Side-chain requirements of a nanobody modelled against Limosilactobacillus acylphosphatase

The target is an acylphosphatase from Limosilactobacillus, a small enzyme that hydrolyzes acyl phosphates. The site spans two helices, neighboring loops and a strand near the C-terminus. The binder is a nanobody of 121 residues, numbered sequentially rather than by an antibody convention. All structures and outcomes are in silico predictions from a model of the interface, not measurements.

Target sequence: MVNVQLTITGHVQGVGFRWGTLKLAQELGITGFVRNQADGTVYVEAQGSDKVVAAFIRRLAAGPTPYAIVDRIRQTAAPLADYDDRFTVRP

Starting nanobody: QVQLVESGGALVQPGGSLRLSCAASGFTGSIGAMRWYRQAPGKEREWVAYIVALIDYTSYEDSVKGRFTISRDDARNTVYLQMNSLKPEDTAVYYCAKNTLVDEFGTYYSWGQGTQVTVSS

In silico complex, binder last:
Amino acid sequence: MVNVQLTITGHVQGVGFRWGTLKLAQELGITGFVRNQADGTVYVEAQGSDKVVAAFIRRLAAGPTPYAIVDRIRQTAAPLADYDDRFTVRP
Amino acid sequence: QVQLVESGGALVQPGGSLRLSCAASGFTGSIGAMRWYRQAPGKEREWVAYIVALIDYTSYEDSVKGRFTISRDDARNTVYLQMNSLKPEDTAVYYCAKNTLVDEFGTYYSWGQGTQVTVSS
């Protein structure tokens, strides 16, 4: 089990990115959350097995929706957290 | 609403084998990620095995590695747990769980009712 914090830069707001991230998290069994940030980036916390989290990041980088363009993902390791076995969209 | 129905639990002698099934319905698309848990009398529910259809990934709790195999049948929306070399400590109610998309704001786990496995002489 690993937990990662992701900051995603690009054309990632207003393009269904958070919904695409939620759907991807459901398909992979990832817990955590996604939110828009005021600087135009998207922030994600993702918790799961090492291989599943790696797959999650790869698919986010490719764009979870057809209209998203991901320029960069900054990844930081984080302590394990309790997400109540959910992945959510936060305001 | 997602429904999960476990079956295949039985009384079996040590060293025996069983195959559990978890039939899933009430959703669209793939099975996503599904898990087996077990709960022995007086103990907390514990994770046993995990399958992620999208990347064809499986993982196991250490005490069952090499003895248990999780697999899937996408046409039947069913996940299996093949249990070999069963031991008395495998005695438990076995549950399947599925990570389910509730709405545009979140996911939750759906749980089955469980199936009893008893390993005894």

In the starting design, the nanobody's CDR2 loop covers target Leu28, Val52 and their neighbors, while Arg35 of CDR1 hydrogen bonds to the backbone of target Gly29. CDR3 passes over target Trp19, Leu22 and Gln26 and pairs with the strand backbone at Phe87 and Val89. Each step makes one substitution in the best design so far and is judged against it.

The first step, Lys98Ala in CDR3, ranks worse than the starting design and is not kept. The lysine only grazes target Gln26, yet the alanine variant cannot be placed on the target with confidence. So marginal a contact does not explain the result; the lysine may instead support the shape of the loop.

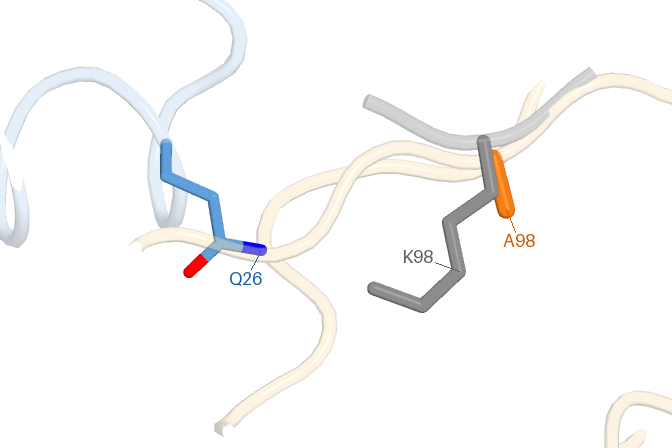
Lys98Ala near target Gln26, with the variant laid onto the earlier pose, the old side chain in gray, the new one in orange and the target in blue. Each close-up shows one of several predicted models, with close polar atoms joined by dashes; the discussion ignores those that don't recur across predictions.

Glu104Leu, also in CDR3, is predicted to stabilize the complex and is carried forward. Both side chains rest against target Trp19, but a nonpolar leucine plausibly suits the indole ring better than a carboxylate does. Polar contacts shift as well: binder Arg35 and Tyr50 leave the target backbone for Asp85 and Ser49, respectively, and binder Asn99 gains a hydrogen bond to the backbone of target Gln26.

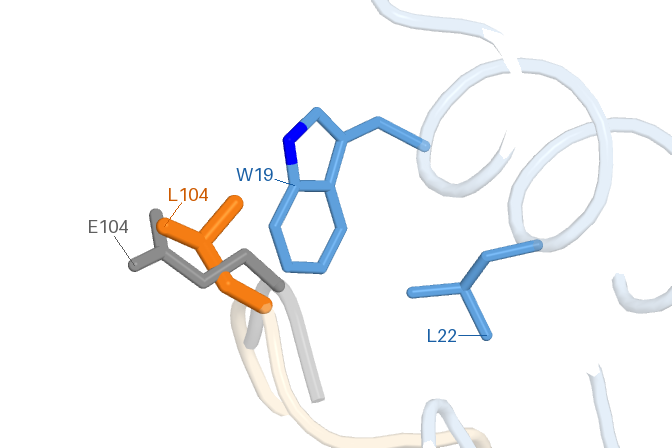
Glu104Leu beside target Trp19 and Leu22.

Two residues along, Gly106Ser ranks far better and joins Leu104 in the best design so far. The glycine only brushes target Leu22 and the strand, whereas serine packs against target Thr88. Binder Ala33 gains a main-chain hydrogen bond with target Glu27 and contact with Leu28, and binder Arg35 returns from target Asp85 to Gly29. The small added side chain may therefore help seat the whole binding face.

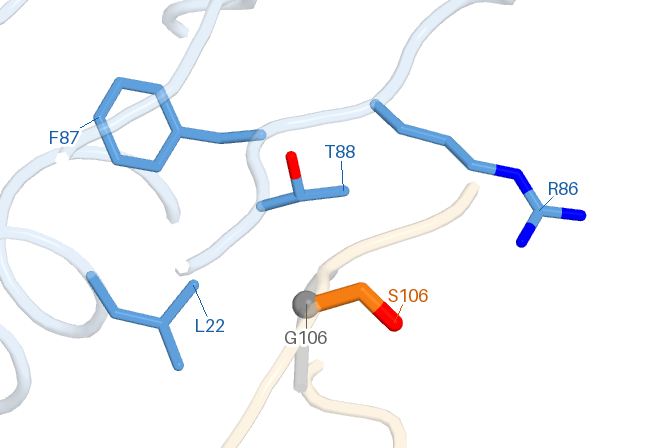
Gly106Ser with target Leu22, Arg86, Phe87 and Thr88.

The neighboring substitution Phe105Tyr is computed to be unfavorable, so phenylalanine stays. Tyrosine preserves the main-chain hydrogen bond with target Val89 and even adds packing against that residue, which leaves the decline unexplained by the contacts.

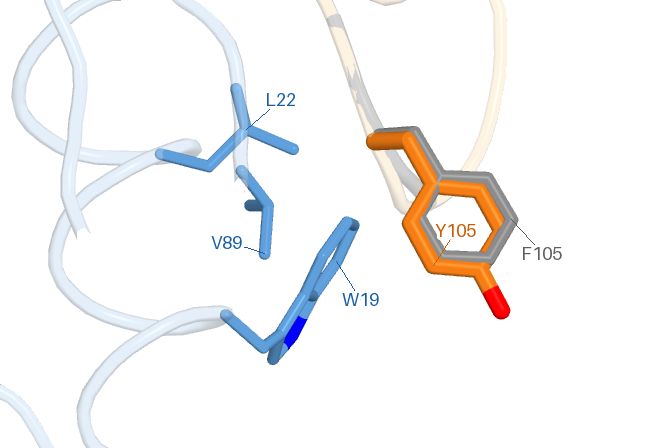
Phe105Tyr among target Trp19, Leu22 and Val89.

In CDR2, Tyr57Val is expected to hurt and is set aside. The tyrosine lies across target Ser49, Lys51 and Val52, while the shorter valine reaches only Lys51. Reduced coverage is a likely cost, and binder Arg35 and Tyr50 also lose their hydrogen bonds to the target backbone.

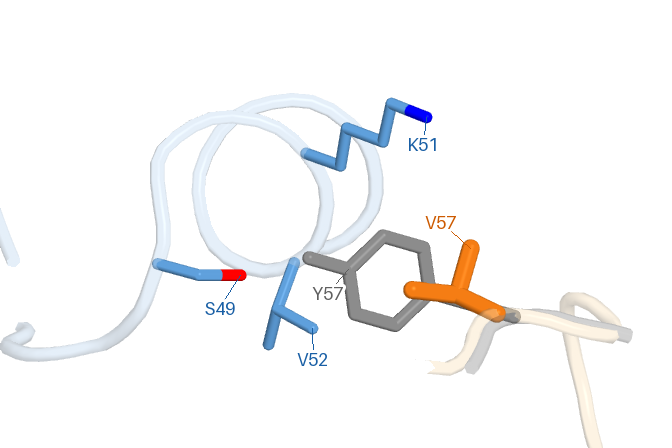
Tyr57Val facing target Ser49, Lys51 and Val52.

With Tyr108Ala in CDR3, the ranking is essentially unchanged, and the substitution is not adopted. Tyrosine makes only glancing contact with target Asp85, as alanine does with Arg86, suggesting that the ring contributes little to the interface.

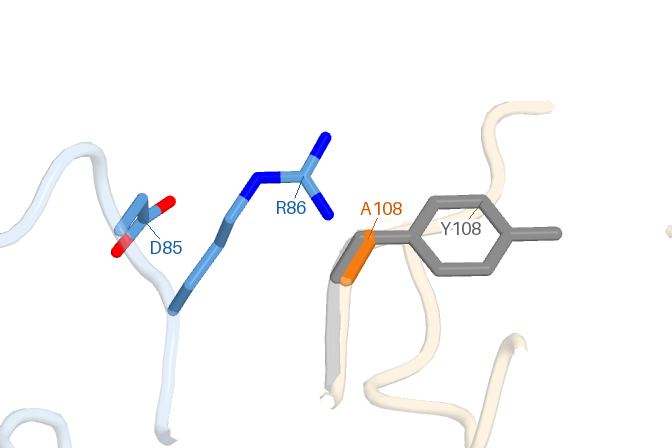
Tyr108Ala near target Asp85 and Arg86.

Thr107Arg makes the nanobody far less likely to bind, by the model, and is discarded. This CDR3 threonine sits against target Gln26 and hydrogen bonds to the backbone of target Phe87 through both its main chain and its hydroxyl. The arginine variant has no reliable pose. Its long, charged side chain probably cannot fit where a short one bonds so close to the strand.

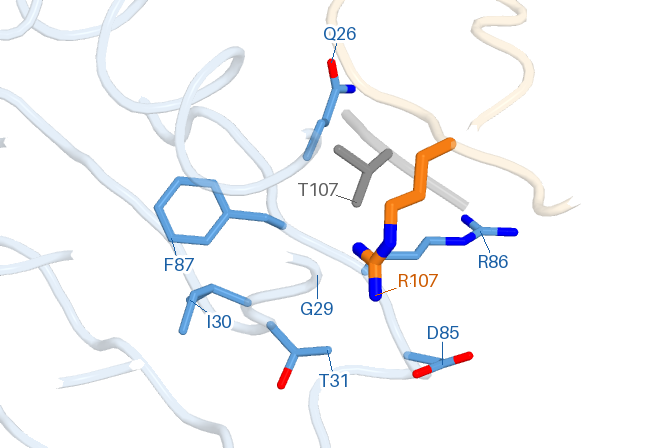
Thr107Arg with surrounding target residues, including Gln26, Gly29, Asp85 and Phe87.

Back in CDR2, Tyr57Glu ranks worse and is dropped. Glutamate retains contact with target Lys51 and forms a salt bridge to it, but gives up Ser49 and Val52. As with valine, binder Arg35 and Tyr50 release the target backbone. A charge pair apparently does not repay the loss of the broad tyrosine side chain.

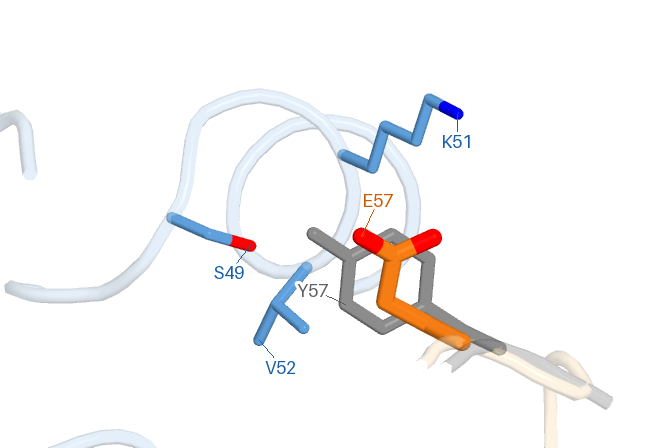
Tyr57Glu facing target Ser49, Lys51 and Val52.

Asn99Ser in CDR3 is predicted to destabilize the complex greatly, so asparagine is retained. Serine keeps the main-chain hydrogen bond to target Gln26 and adds one to that residue's backbone, but lacks asparagine's packing against Gln26 and Gly29. The bond between binder Ala33 and target Glu27 also disappears. Filling this space seems to matter more than an added hydrogen bond.

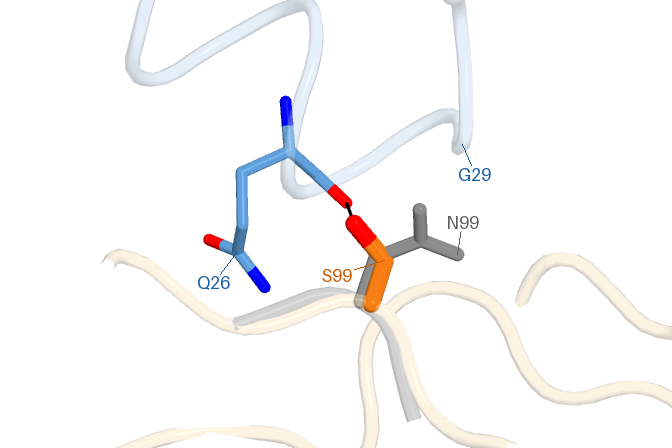
Asn99Ser beside target Gln26 and Gly29.

The next step, Tyr57Phe, is computed to be unfavorable and is not kept. Phenylalanine covers target Ser49, Lys51 and Val52 just as tyrosine does, yet binder Ala33 and Arg35 lose their contacts with target Glu27, Leu28 and Gly29. The hydroxyl thus appears to matter, although the local contacts do not show why.

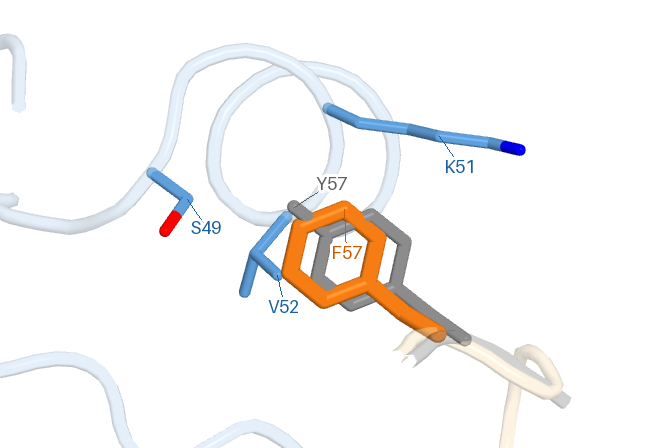
Tyr57Phe facing target Ser49, Lys51 and Val52.

Arg35Lys in CDR1 ranks worse, and arginine stays. Lysine forms a salt bridge with target Asp85 in place of the hydrogen bond to the Gly29 backbone, while binder Ala33 loses its hold on target Glu27 and Leu28. Positive charge alone seems insufficient, perhaps because lysine lacks the reach and hydrogen-bonding geometry of the guanidinium group.

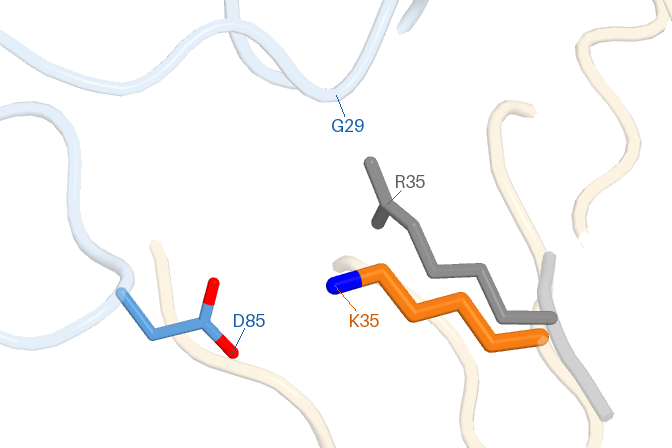
Arg35Lys with target Gly29 and Asp85.

In the same loop, Ala33Asn is expected to hurt severely and is rejected. Alanine touches target Leu28 while its main chain bonds to that of Glu27. Asparagine contacts Leu28 and Gly29 but loses this bond, and binder Tyr50 disengages from target Leu28 and Val52. The larger side chain may hold the two backbones apart.

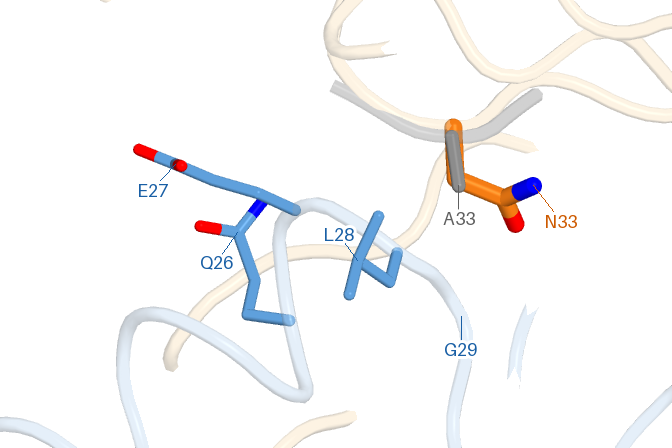
Ala33Asn against target Gln26, Glu27, Leu28 and Gly29.

Ala33Val ranks far worse, leaving alanine in place. Valine still touches target Leu28, but the main-chain bond with Glu27 is again lost, as are the bonds from binder Arg35 and Tyr50 to the target backbone. Since polar and nonpolar replacements fare alike, size is the likelier cause.

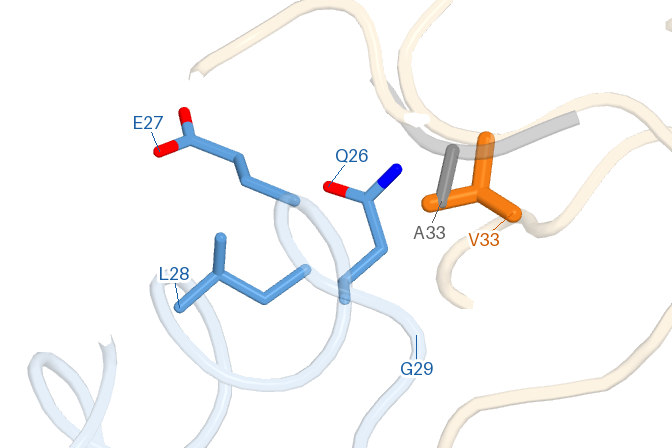
Ala33Val against target Gln26, Glu27, Leu28 and Gly29.

Tyr50Leu in CDR2 leaves the design less likely to bind, by the model, and is not carried forward. Tyrosine hydrogen bonds to the backbone of target Leu28 and leans on Val52. Leucine has no hydroxyl and only skims Ser49 and Val52, so it probably fills neither role.

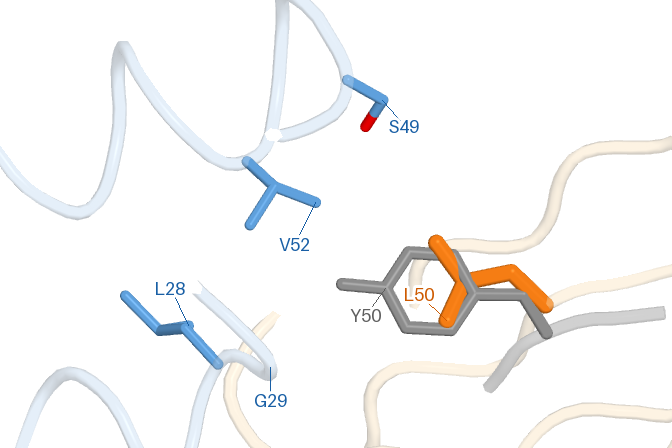
Tyr50Leu with target Leu28, Gly29, Ser49 and Val52.

The charge reversal Arg35Glu is computed to be highly unfavorable and is discarded. No dependable pose emerges, so any explanation is tentative. Glutamate cannot donate arginine's hydrogen bond to the backbone of target Gly29, and it may be repelled by target Asp85.

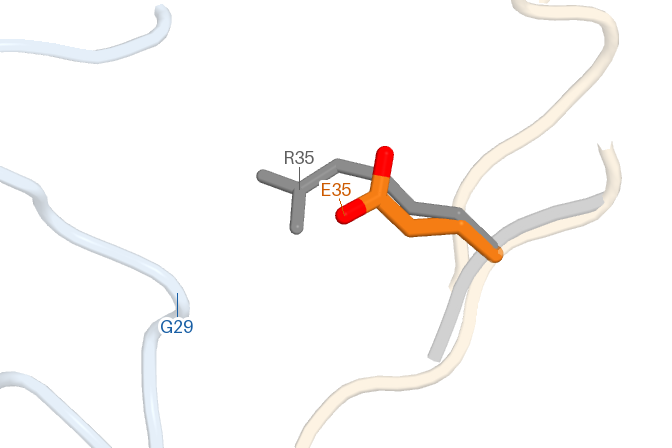
Arg35Glu near target Gly29, with the variant laid onto the earlier pose.

Tyr108Gly in CDR3 ranks better and enters the best design so far, alongside Leu104 and Ser106. Glycine, like tyrosine, scarcely meets target Asp85, and elsewhere binder Ile55 loses contact with target Leu28, so the contacts do not account for the gain. Because alanine here is neutral, removing the ring is unlikely to be the whole reason. Glycine's backbone freedom may ease the fit of the adjacent strand-pairing segment.

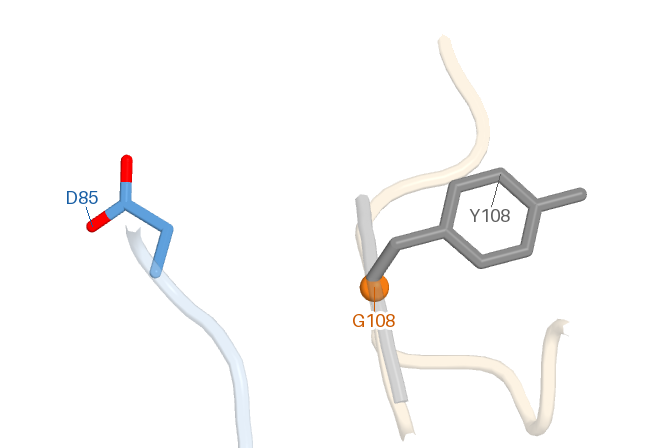
Tyr108Gly near target Asp85.

Repeated with Gly108 present, Phe105Tyr ranks about the same, and phenylalanine is retained. Both residues now pack against target Val89 and bond to its main chain. The contrast with the earlier decline suggests that the cost of the hydroxyl depends on the surrounding loop.

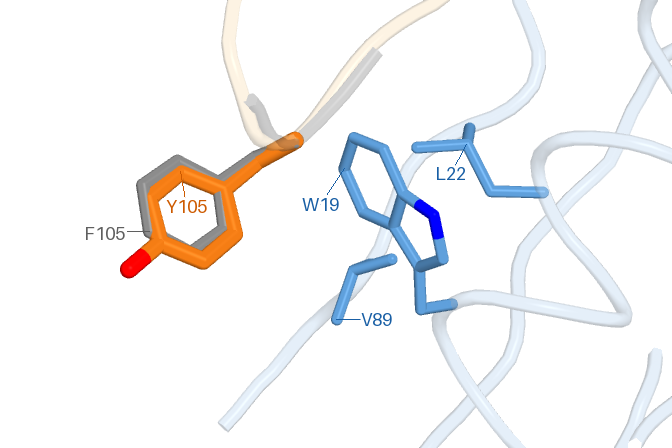
Phe105Tyr with target Trp19, Leu22 and Val89.

Val52Gln in the binder's CDR2 is predicted to destabilize the complex greatly and is rejected. Valine rests on target Leu28, whereas glutamine contacts target Leu24, with the nanobody in a different pose. A longer, polar side chain is probably poorly accommodated in the original hydrophobic contact.

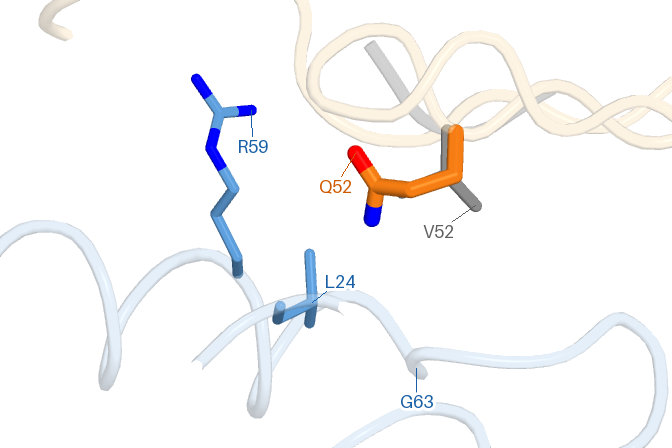
Val52Gln with target Leu24, Arg59 and Gly63, with the old binder laid onto the new pose.

The best design overall combines Glu104Leu, Gly106Ser and Tyr108Gly, all in CDR3. It ranks far better than the starting design, and its interface is predicted with confidence.

Final nanobody: QVQLVESGGALVQPGGSLRLSCAASGFTGSIGAMRWYRQAPGKEREWVAYIVALIDYTSYEDSVKGRFTISRDDARNTVYLQMNSLKPEDTAVYYCAKNTLVDLFSTGYSWGQGTQVTVSS

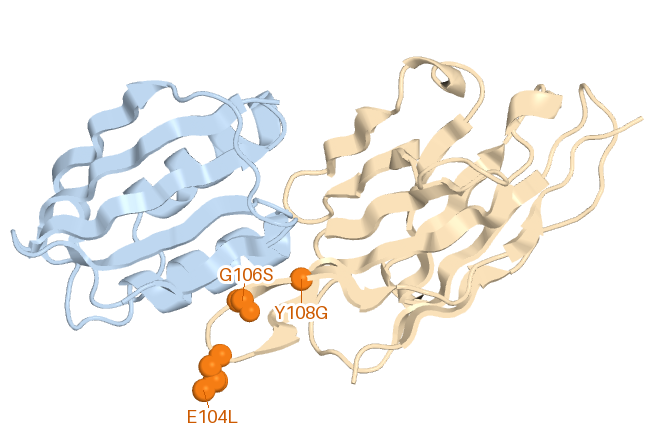
The whole final complex, with the target in pale blue, the binder in pale orange and the side chains that differ from the start as orange spheres.

Taken together, the predictions favor a binder that fits closely against two stretches of target backbone. Along the target strand from Arg86 to Val89, they favor main-chain pairing through binder Phe105 and Thr107, with threonine's short, hydroxyl-bearing side chain, a serine at 106 to meet target Thr88, and a glycine at 108. Leucine is preferred to glutamate at binder position 104, although its contact with target Trp19 is not among those of the final interface.

Along target Gln26 to Gly29, the preferred binder has a small Ala33, a space-filling Asn99, and Arg35 and Tyr50 as hydrogen-bond donors. It also keeps a compact, nonpolar Val52 against target Leu28, Tyr57 across target Ser49, Lys51 and Val52, and Lys98 despite its marginal contact. The predictions disfavor added bulk at binder positions 33 and 107, a negative charge at 35, a long polar residue at 52 and smaller side chains at 50, 57 and 99, as well as salt bridges gained at the expense of packing or backbone hydrogen bonds.